# Swapping side chains on a minibinder for a Mortierellaceae zinc-finger protein

The target is a zinc-finger protein from Mortierellaceae: MQYIIKQEETFDLSPSQEVLLQQEQYHPCLWRDCKLYFTQFETLTSHLSEEHIGMGKSEYICEWTNCDRQGRGFSQRQKAMRHIQTHTGDKPFQCQVCQKRFSEANIMAQHMRTHTGEKPFKCTEPGCSRQFSISGALTIHRRVHTGEKPFKCKFEGCDKWFAESSNLTKHLRVHTGERPFQCPYVGCDKRFSRPDQVTRHKKTHLTDAERIAVLKAEKAAEYRRMG

The starting minibinder: MKELKIIAKFNGEIIEPLVDADDDLTLEVIKEYVRQFLKDNLFDNPESFTLKSVEEGKKGSNGGKYTFTFKDDDDEEVVFTVIVRQ

Predicted starting complex, target first:
Amino acid sequence: MQYIIKQEETFDLSPSQEVLLQQEQYHPCLWRDCKLYFTQFETLTSHLSEEHIGMGKSEYICEWTNCDRQGRGFSQRQKAMRHIQTHTGDKPFQCQVCQKRFSEANIMAQHMRTHTGEKPFKCTEPGCSRQFSISGALTIHRRVHTGEKPFKCKFEGCDKWFAESSNLTKHLRVHTGERPFQCPYVGCDKRFSRPDQVTRHKKTHLTDAERIAVLKAEKAAEYRRMG
Amino acid sequence: MKELKIIAKFNGEIIEPLVDADDDLTLEVIKEYVRQFLKDNLFDNPESFTLKSVEEGKKGSNGGKYTFTFKDDDDEEVVFTVIVRQ
Repeated sequence: MQYIIKQEETFDLSPSQEVLLQQEQYHPCLWRDCKLYFTQFETLTSHLSEEHIGMGKSEYICEWTNCDRQGRGFSQRQKAMRHIQTHTGDKPFQCQVCQKRFSEANIMAQHMRTHTGEKPFKCTEPGCSRQFSISGALTIHRRVHTGEKPFKCKFEGCDKWFAESSNLTKHLRVHTGERPFQCPYVGCDKRFSRPDQVTRHKKTHLTDAERIAVLKAEKAAEYRRMG
Repeated sequence: MKELKIIAKFNGEIIEPLVDADDDLTLEVIKEYVRQFLKDNLFDNPESFTLKSVEEGKKGSNGGKYTFTFKDDDDEEVVFTVIVRQ
């Protein structure tokens, strides 16, 4: 299992050993006062974890040669271990489309969606067809259904939602010259940019006959109470 | 409509593009992307990252570039670059 090559052996390297080192088939541990070489990133990582980073510490300090942290440590072991990847260059996951390499499978999977167009995170709200490539986008989008952005633009083909009705109203101006809200009264061809304009306008359709009919009904109700 | 491109950088890794939001990018939206990116990829406390700086690039005919730098208590850094195209 172990691929440890110690530089401090007591004999000179053979020409073939020098060629292997020059071909960069070995991964050196450049931690302070460590002179070990490894043939696999996995054994180098295990070595760093066990012999240098350790466990049970209140602070984990990176002592890799030329580390930019300048002695600033990590409060958690996991943070130190992932920081060490910036030094070892260990990027085991390779994109087959663009050949970029990544340190973590999840990061590579997220990157692959830029090539495939895959949107696996789908909104489950009835009447919503939104899909997203990252889970955070779905999480943010759900706010439109929980009332954080309850005001949807109802213009055909528009999927904008707003936290406040005033912002929706301002947005409707993007559809400049468009008046999607028609008066519902037969024979009226008035159209409006906003729903509240229709509500106020409808009051102008009370005819004198309709007012008179309402007054007659009120007077009839008064006579019944007297009788 | 503006076209948006989001690029995240953490621990020497670049993930691009992250464009997928249907809303204008606000600070709260960007913070949520940072939190979820950290949860999906790093398995620790995304809420410990706070905004440390915002830098604006030159605004030209191609729109603008904004860089948001977040850091945690251990000085780990997540950088989100937002590119807006007209």

Every structure and binding outcome here is a computed prediction, with no experimental measurement behind it.

## E16M

Is the E16M mutant's predicted binding stronger or weaker than that of the starting design, our first template? Weaker.

Glu16, on the binder's second strand, only grazes the target's Thr114, and methionine finds no lasting partner. The binder shifts, losing the hydrogen bond from its Asn11 to the target's Arg82 backbone, along with some packing. Those indirect losses may be the cost, though the local contacts don't explain the movement.

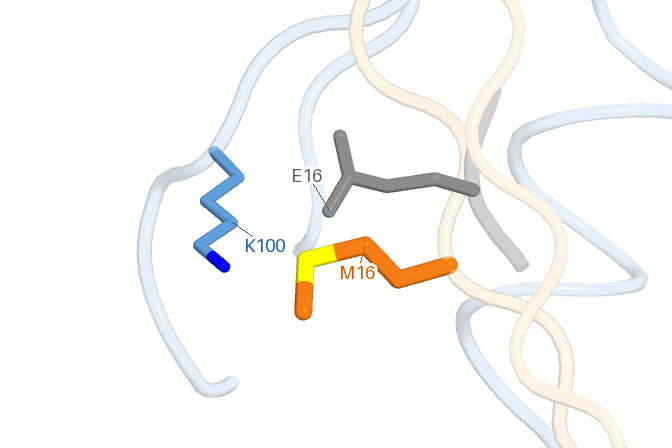
E16M near the target's Lys100, with the old side chain gray, the new one orange and target residues blue. Throughout, dashed lines are the polar contacts of just the one model drawn; only those that persist from model to model count as bonds in the text.

## Q36G

Is Q36G predicted to make a better binder? Yes, it is.

Gln36, in the binder's first helix, hydrogen-bonds to the target's Ser135 and rests against Ser135 and Gly136. Glycine reaches Ser135 through its backbone instead. The pose adjusts, bringing the binder's Pro17 against the target's Gln110, and its Leu18 against Gly117 and Ser133. Removing the side chain plausibly lets the helix settle closer. This mutant becomes the template.

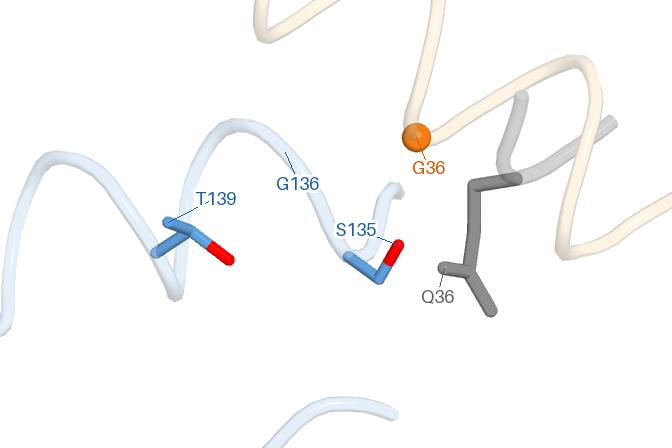
Q36G beside the target's Ser135, Gly136 and Thr139.

## D20S, N41D and D74Y

Is the binder improved by D20S, N41D and D74Y? It appears not; predicted binding worsens sharply.

In the template, the binder's Asp20 forms a salt bridge with the target's Lys119, and its Asn41 hydrogen-bonds to Asn106, Gln110 and Arg113. Its Asp74, in a loop, engages the target's Ser75 and Lys79. The mutant cannot be placed reliably, so its contacts are unknown. Removing acids that face lysines is a plausible cause, but no single swap can be blamed.

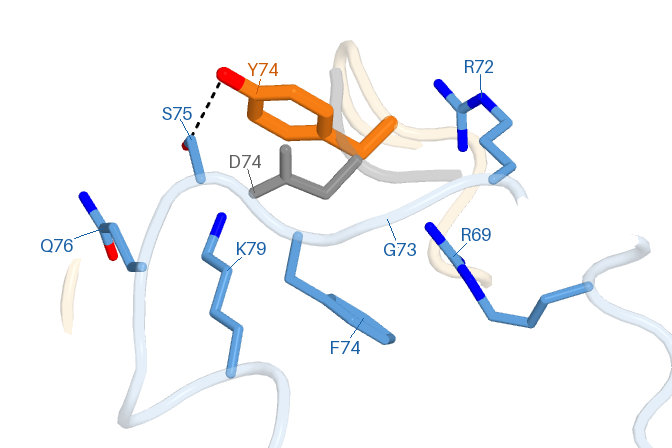
D74Y with the target's Arg69, Phe74, Ser75 and Lys79.

## E13D, I14E and P17T

Do E13D, I14E and P17T affect binding? They seem to: predicted binding improves.

All three lie on the binder's second strand. Asp13 keeps glutamate's hydrogen bonds to the target's Ser103 and its packing on Phe102, while adding a salt bridge to Lys91 and contact with Ile107. Glu14 makes a backbone hydrogen bond to the target's Lys100, where isoleucine had no steady partner. Thr17 trades proline's contact with the target's Gln110 for a hydrogen bond to Ser133.

The strand seems better anchored, though the credit cannot be divided. All three swaps join the template.

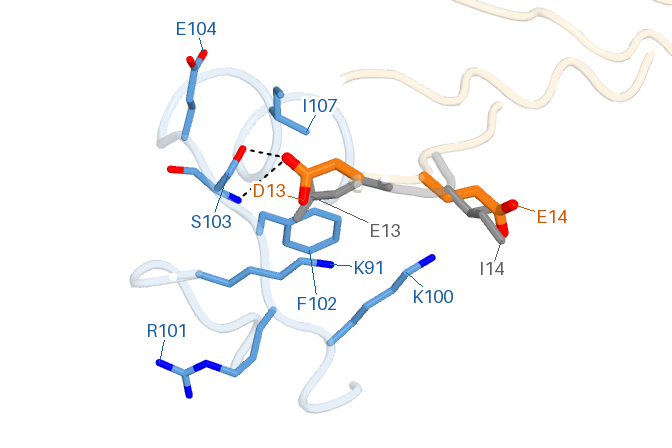
E13D and I14E near the target's Lys91, Lys100, Phe102, Ser103 and Ile107.

## D13P and E32K

Would D13P and E32K hurt binding? Yes, they are predicted to hurt badly.

Proline at binder position 13 loses all of aspartate's contacts. With no carboxylate or backbone NH, it is poorly equipped to hydrogen-bond with the target's Ser103. In the binder's helix, Lys32 still lies against the target's Ile140, as glutamate did, but puts a positive charge near Arg143. Either change could contribute.

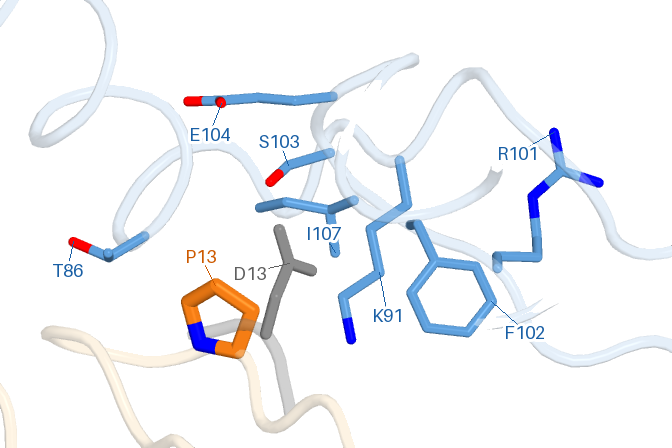
D13P with the target's Lys91, Phe102, Ser103 and Ile107.

## D13E and G36E

With D13E and G36E, is predicted binding stronger or weaker? Weaker.

The binder's Glu13 holds on to the target's Phe102 and Ser103 but lets go of Lys91 and Ile107. Its Glu36 touches the target's Gly136, giving up glycine's backbone hydrogen bond to Ser135. Both swaps restore longer side chains where shorter ones accompanied gains, suggesting that these spots favor compact residues.

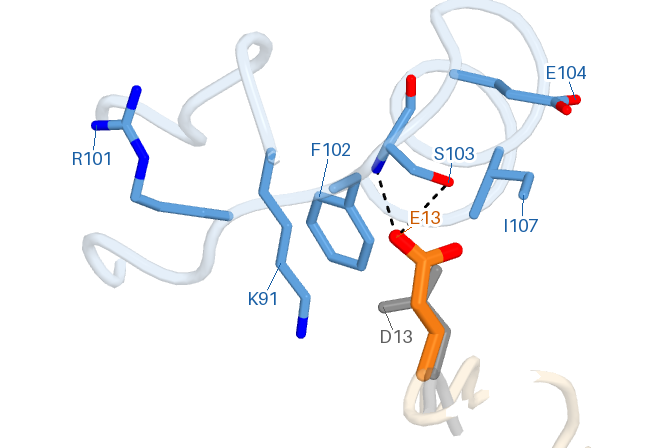
D13E alongside the target's Lys91, Phe102, Ser103 and Ile107.

## E32R, Y33L and N41K

Is the mutant with E32R, Y33L and N41K predicted to be the better binder? No, it is comparable, and the template stays.

In the binder's helix, Arg32 leans on the target's Ile140 just as glutamate does. Leu33 loses tyrosine's contact with the target's Gly136 but still covers hydrophobic Ile134, Ala137 and Ile140. The binder's Lys41 keeps the hydrogen bond to the target's Asn106, which needs only backbone. A positive charge at position 32 thus looks tolerable, pointing to proline as the likelier problem in the D13P and E32K mutant.

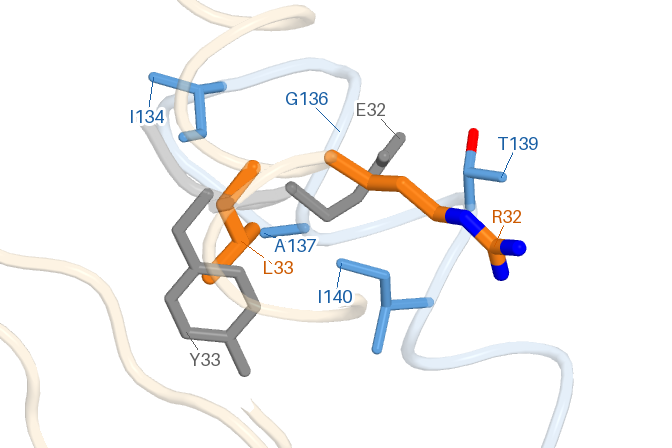
Y33L and E32R facing the target's Ile134, Ala137 and Ile140.

## D13L, D40N and N41S

Do D13L, D40N and N41S improve the binder? It appears not; computed binding falls steeply.

Leucine at binder position 13 has no polar side-chain group and merely brushes the target's Lys91, Ser103 and Ile107. In the loop after the binder's helix, Asp40 hydrogen-bonds to the target's Ser135 and packs against Phe121, whereas neutral Asn40 hardly reaches Ser135. Ser41 loses asparagine's backbone bond to the target's Asn106. Several polar anchors fail together, so their separate costs are unclear.

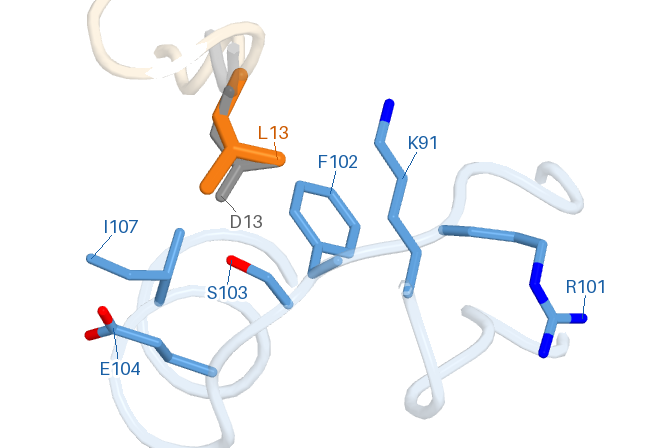
D13L near the target's Lys91, Ser103 and Ile107.

## F10E, D13E and D74M

Do F10E, D13E and D74M change how the binder binds? They seem to: predicted binding weakens greatly.

Phe10, on the binder's first strand, packs against the target's Arg82, which glutamate scarcely touches despite its complementary charge. The binder's Glu13 again loses the target's Lys91 and Ile107. Met74 retains some packing and a backbone bond to the target's Arg69, but lacks aspartate's hydrogen bonds to Ser75 and salt bridge to Lys79. The pose also moves, and the blame cannot be apportioned.

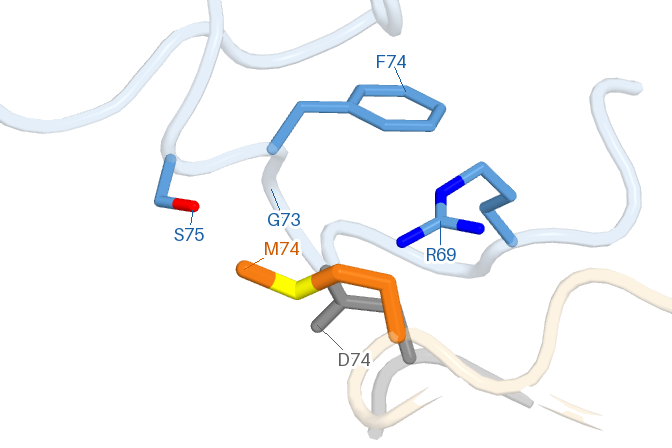
D74M with the target's Arg69, Gly73, Phe74 and Ser75, the old binder overlaid on the new pose.

## E76L

Would E76L hurt the binder's grip? No, the prediction is no real effect.

Glu76, on the binder's fifth strand, lies against the target's Phe74 and Lys79 and forms a salt bridge with Arg82. Leucine keeps the packing without the charge, so this salt bridge appears dispensable. The template keeps glutamate.

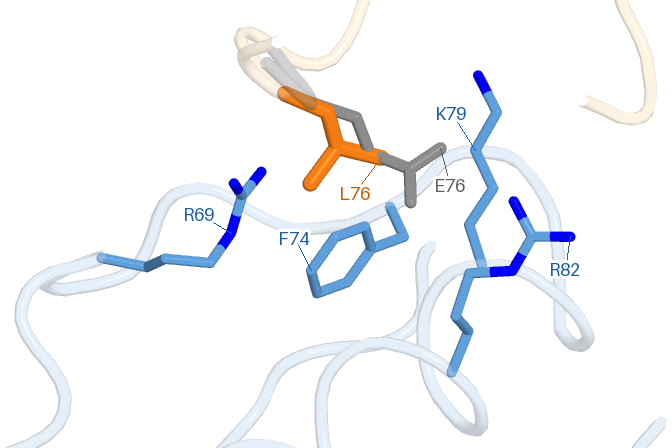
E76L beside the target's Phe74, Lys79 and Arg82.

## M1L

Is M1L's predicted binding stronger or weaker? Neither; it is about equal.

Met1, at the binder's N-terminus, has no steady target contact, and leucine only skims the target's Lys160. Exchanging hydrophobic residues at the fringe probably changes too little to matter. The swap is not kept.

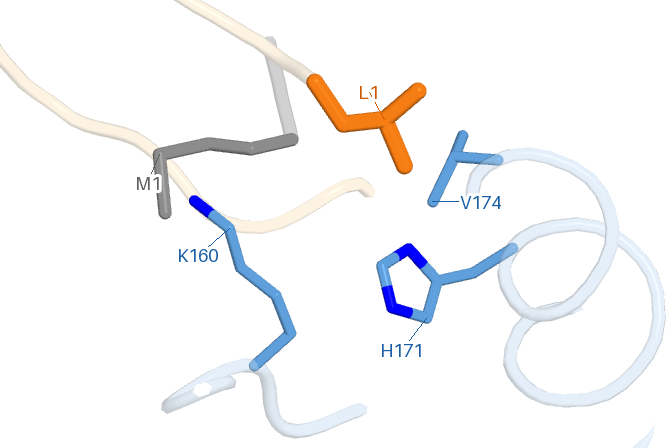
M1L near the target's Lys160, His171 and Val174.

## D22Q and E76Y

Is the D22Q and E76Y mutant predicted to bind better? Yes, better than the template.

The swapped residues' contacts don't show why. In a binder loop, Asp22 grazes the target's Arg130 and His141, while Gln22 grazes Ile140. Tyr76 gives up glutamate's contacts and only brushes the target's Arg69.

Elsewhere, the binder's Phe10 moves from the target's Arg82 to hydrophobic Ile107, and its Glu32 gains a salt bridge to Arg143, although its Asp13 loses the one to Lys91. The benefit may be indirect. Both swaps enter the template.

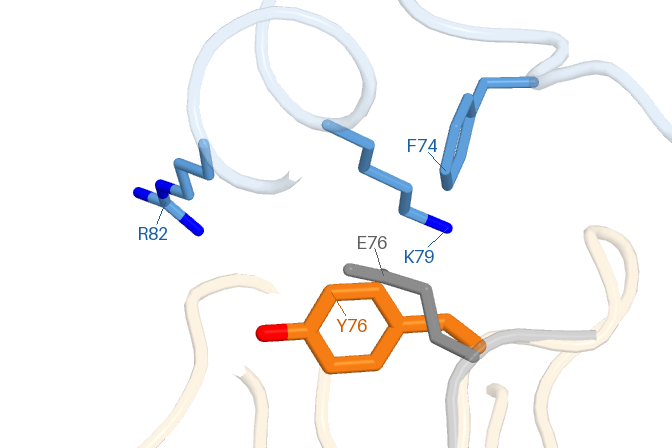
E76Y with the target's Phe74, Lys79 and Arg82.

## E32D, F37I and D44N

Is the binder improved by E32D, F37I and D44N? It appears not; modelled binding is far worse.

In the binder's helix, the shorter Asp32 keeps the salt bridge to the target's Arg143 but no longer covers Ile140. Phe37 packs against the target's Gln110 and Ile134, while the smaller Ile37 barely reaches Ile134. The binder's Asn44 loses aspartate's faint contacts with the target's Gln78 and Arg82. The pose shifts, and reduced helix packing is a plausible cause.

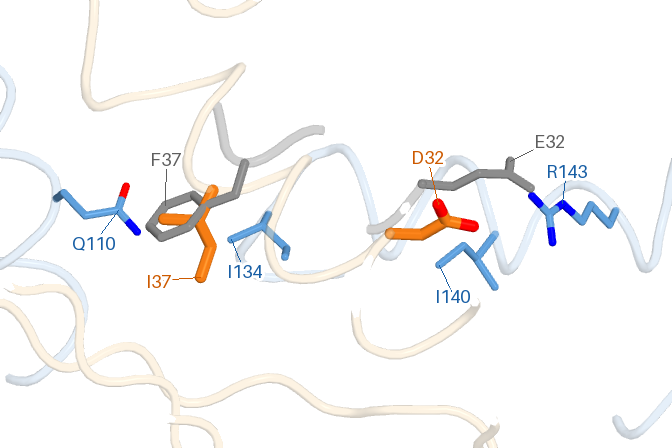
F37I and E32D opposite the target's Gln110, Ile134, Ile140 and Arg143.

## D74G

Does D74G affect binding? It seems to: predicted binding becomes much weaker.

Glycine keeps the backbone hydrogen bond to the target's Arg69. Gone are aspartate's packing against the target's Phe74 and Ser75, its hydrogen bonds to Ser75 and its salt bridge to Lys79, and the binder moves. This lone swap isolates the binder's Asp74 as important. Its short, charged side chain likely suits this site, which fits the poor showing of the mutants carrying tyrosine or methionine here.

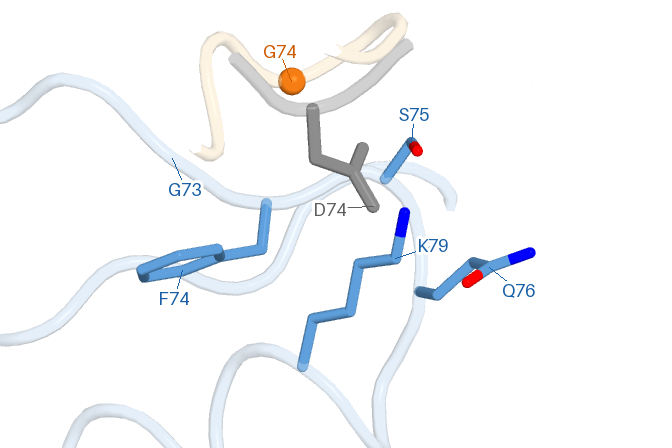
D74G beside the target's Phe74, Ser75 and Lys79.

## T26S, F37W and L42I

Would T26S, F37W and L42I hurt binding? No, they likely have no real effect on the predicted grip.

Neither threonine nor serine at binder position 26 steadily contacts the target. Trp37 sits more loosely than phenylalanine against the target's Gln110 and Ile134, and Ile42 loses leucine's packing on Ile107 and Gln110. New contacts may compensate, including the binder's Phe10 with the target's Arg82 and its Ile15 with Ile107. The template is unchanged.

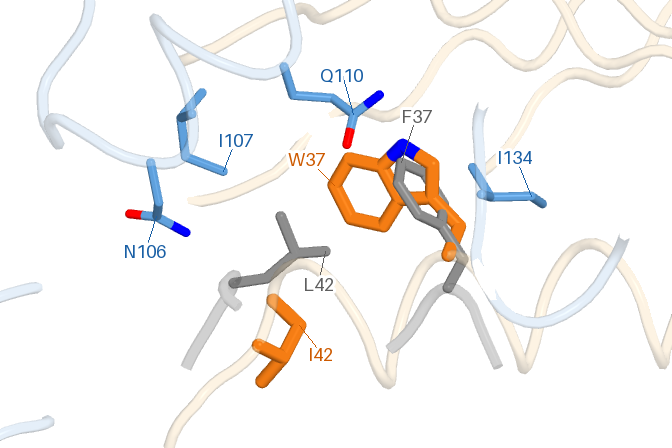
F37W and L42I near the target's Ile107, Gln110 and Ile134.

## Q22N and D40P

Do Q22N and D40P make predicted binding stronger or weaker? Much weaker.

Where the binder's Gln22 only brushes the target's Ile140, Asn22 hydrogen-bonds to the Arg143 backbone and touches Val144. Pro40, however, loses aspartate's hold on the target's Ser135 and Phe121, and the pose shifts. Losing that anchor is the likelier cause, echoing the mutant containing D40N, though neither tests position 40 alone.

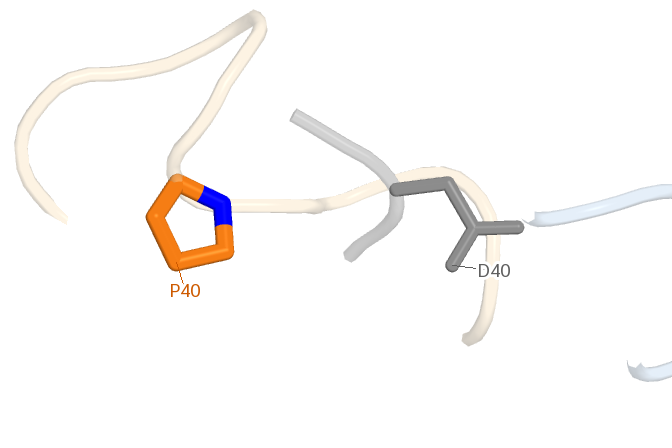
D40P, with the old binder overlaid on the new pose and no target residue close enough to draw.

## What this target wants

The best design carries E13D, I14E, P17T, D22Q, Q36G and E76Y. It is predicted to bind far better than the start, with a confidently modelled interface.

Its sequence: MKELKIIAKFNGDEIETLVDAQDDLTLEVIKEYVRGFLKDNLFDNPESFTLKSVEEGKKGSNGGKYTFTFKDDDDYEVVFTVIVRQ

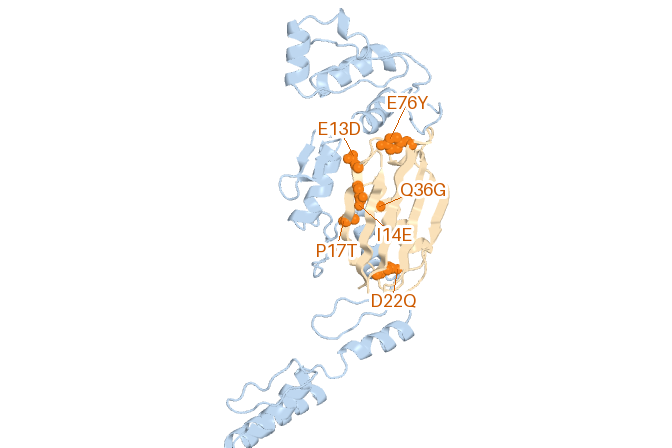
The final complex, with the target pale blue, the binder pale orange and side chains that differ from the start as orange spheres.

The predictions favor short acidic anchors on the binder. Asp74, facing the target's Ser75 and Lys79, has the clearest support. Asp13 at the target's Ser103 and Asp40 at Ser135 also look important, though they were only changed alongside other residues.

In the binder's helix, they favor glycine at 36, a hydrophobic residue at 33 over the target's Ile134, Ala137 and Ile140, and probably an aromatic at 37 and a side chain at 32 long enough to cover Ile140. Binder positions 1, 26 and 76 look permissive.

The changes to avoid, by these predictions, are removing the acids at binder positions 13, 40 and 74, putting long side chains back at 13 and 36, and placing methionine at 16.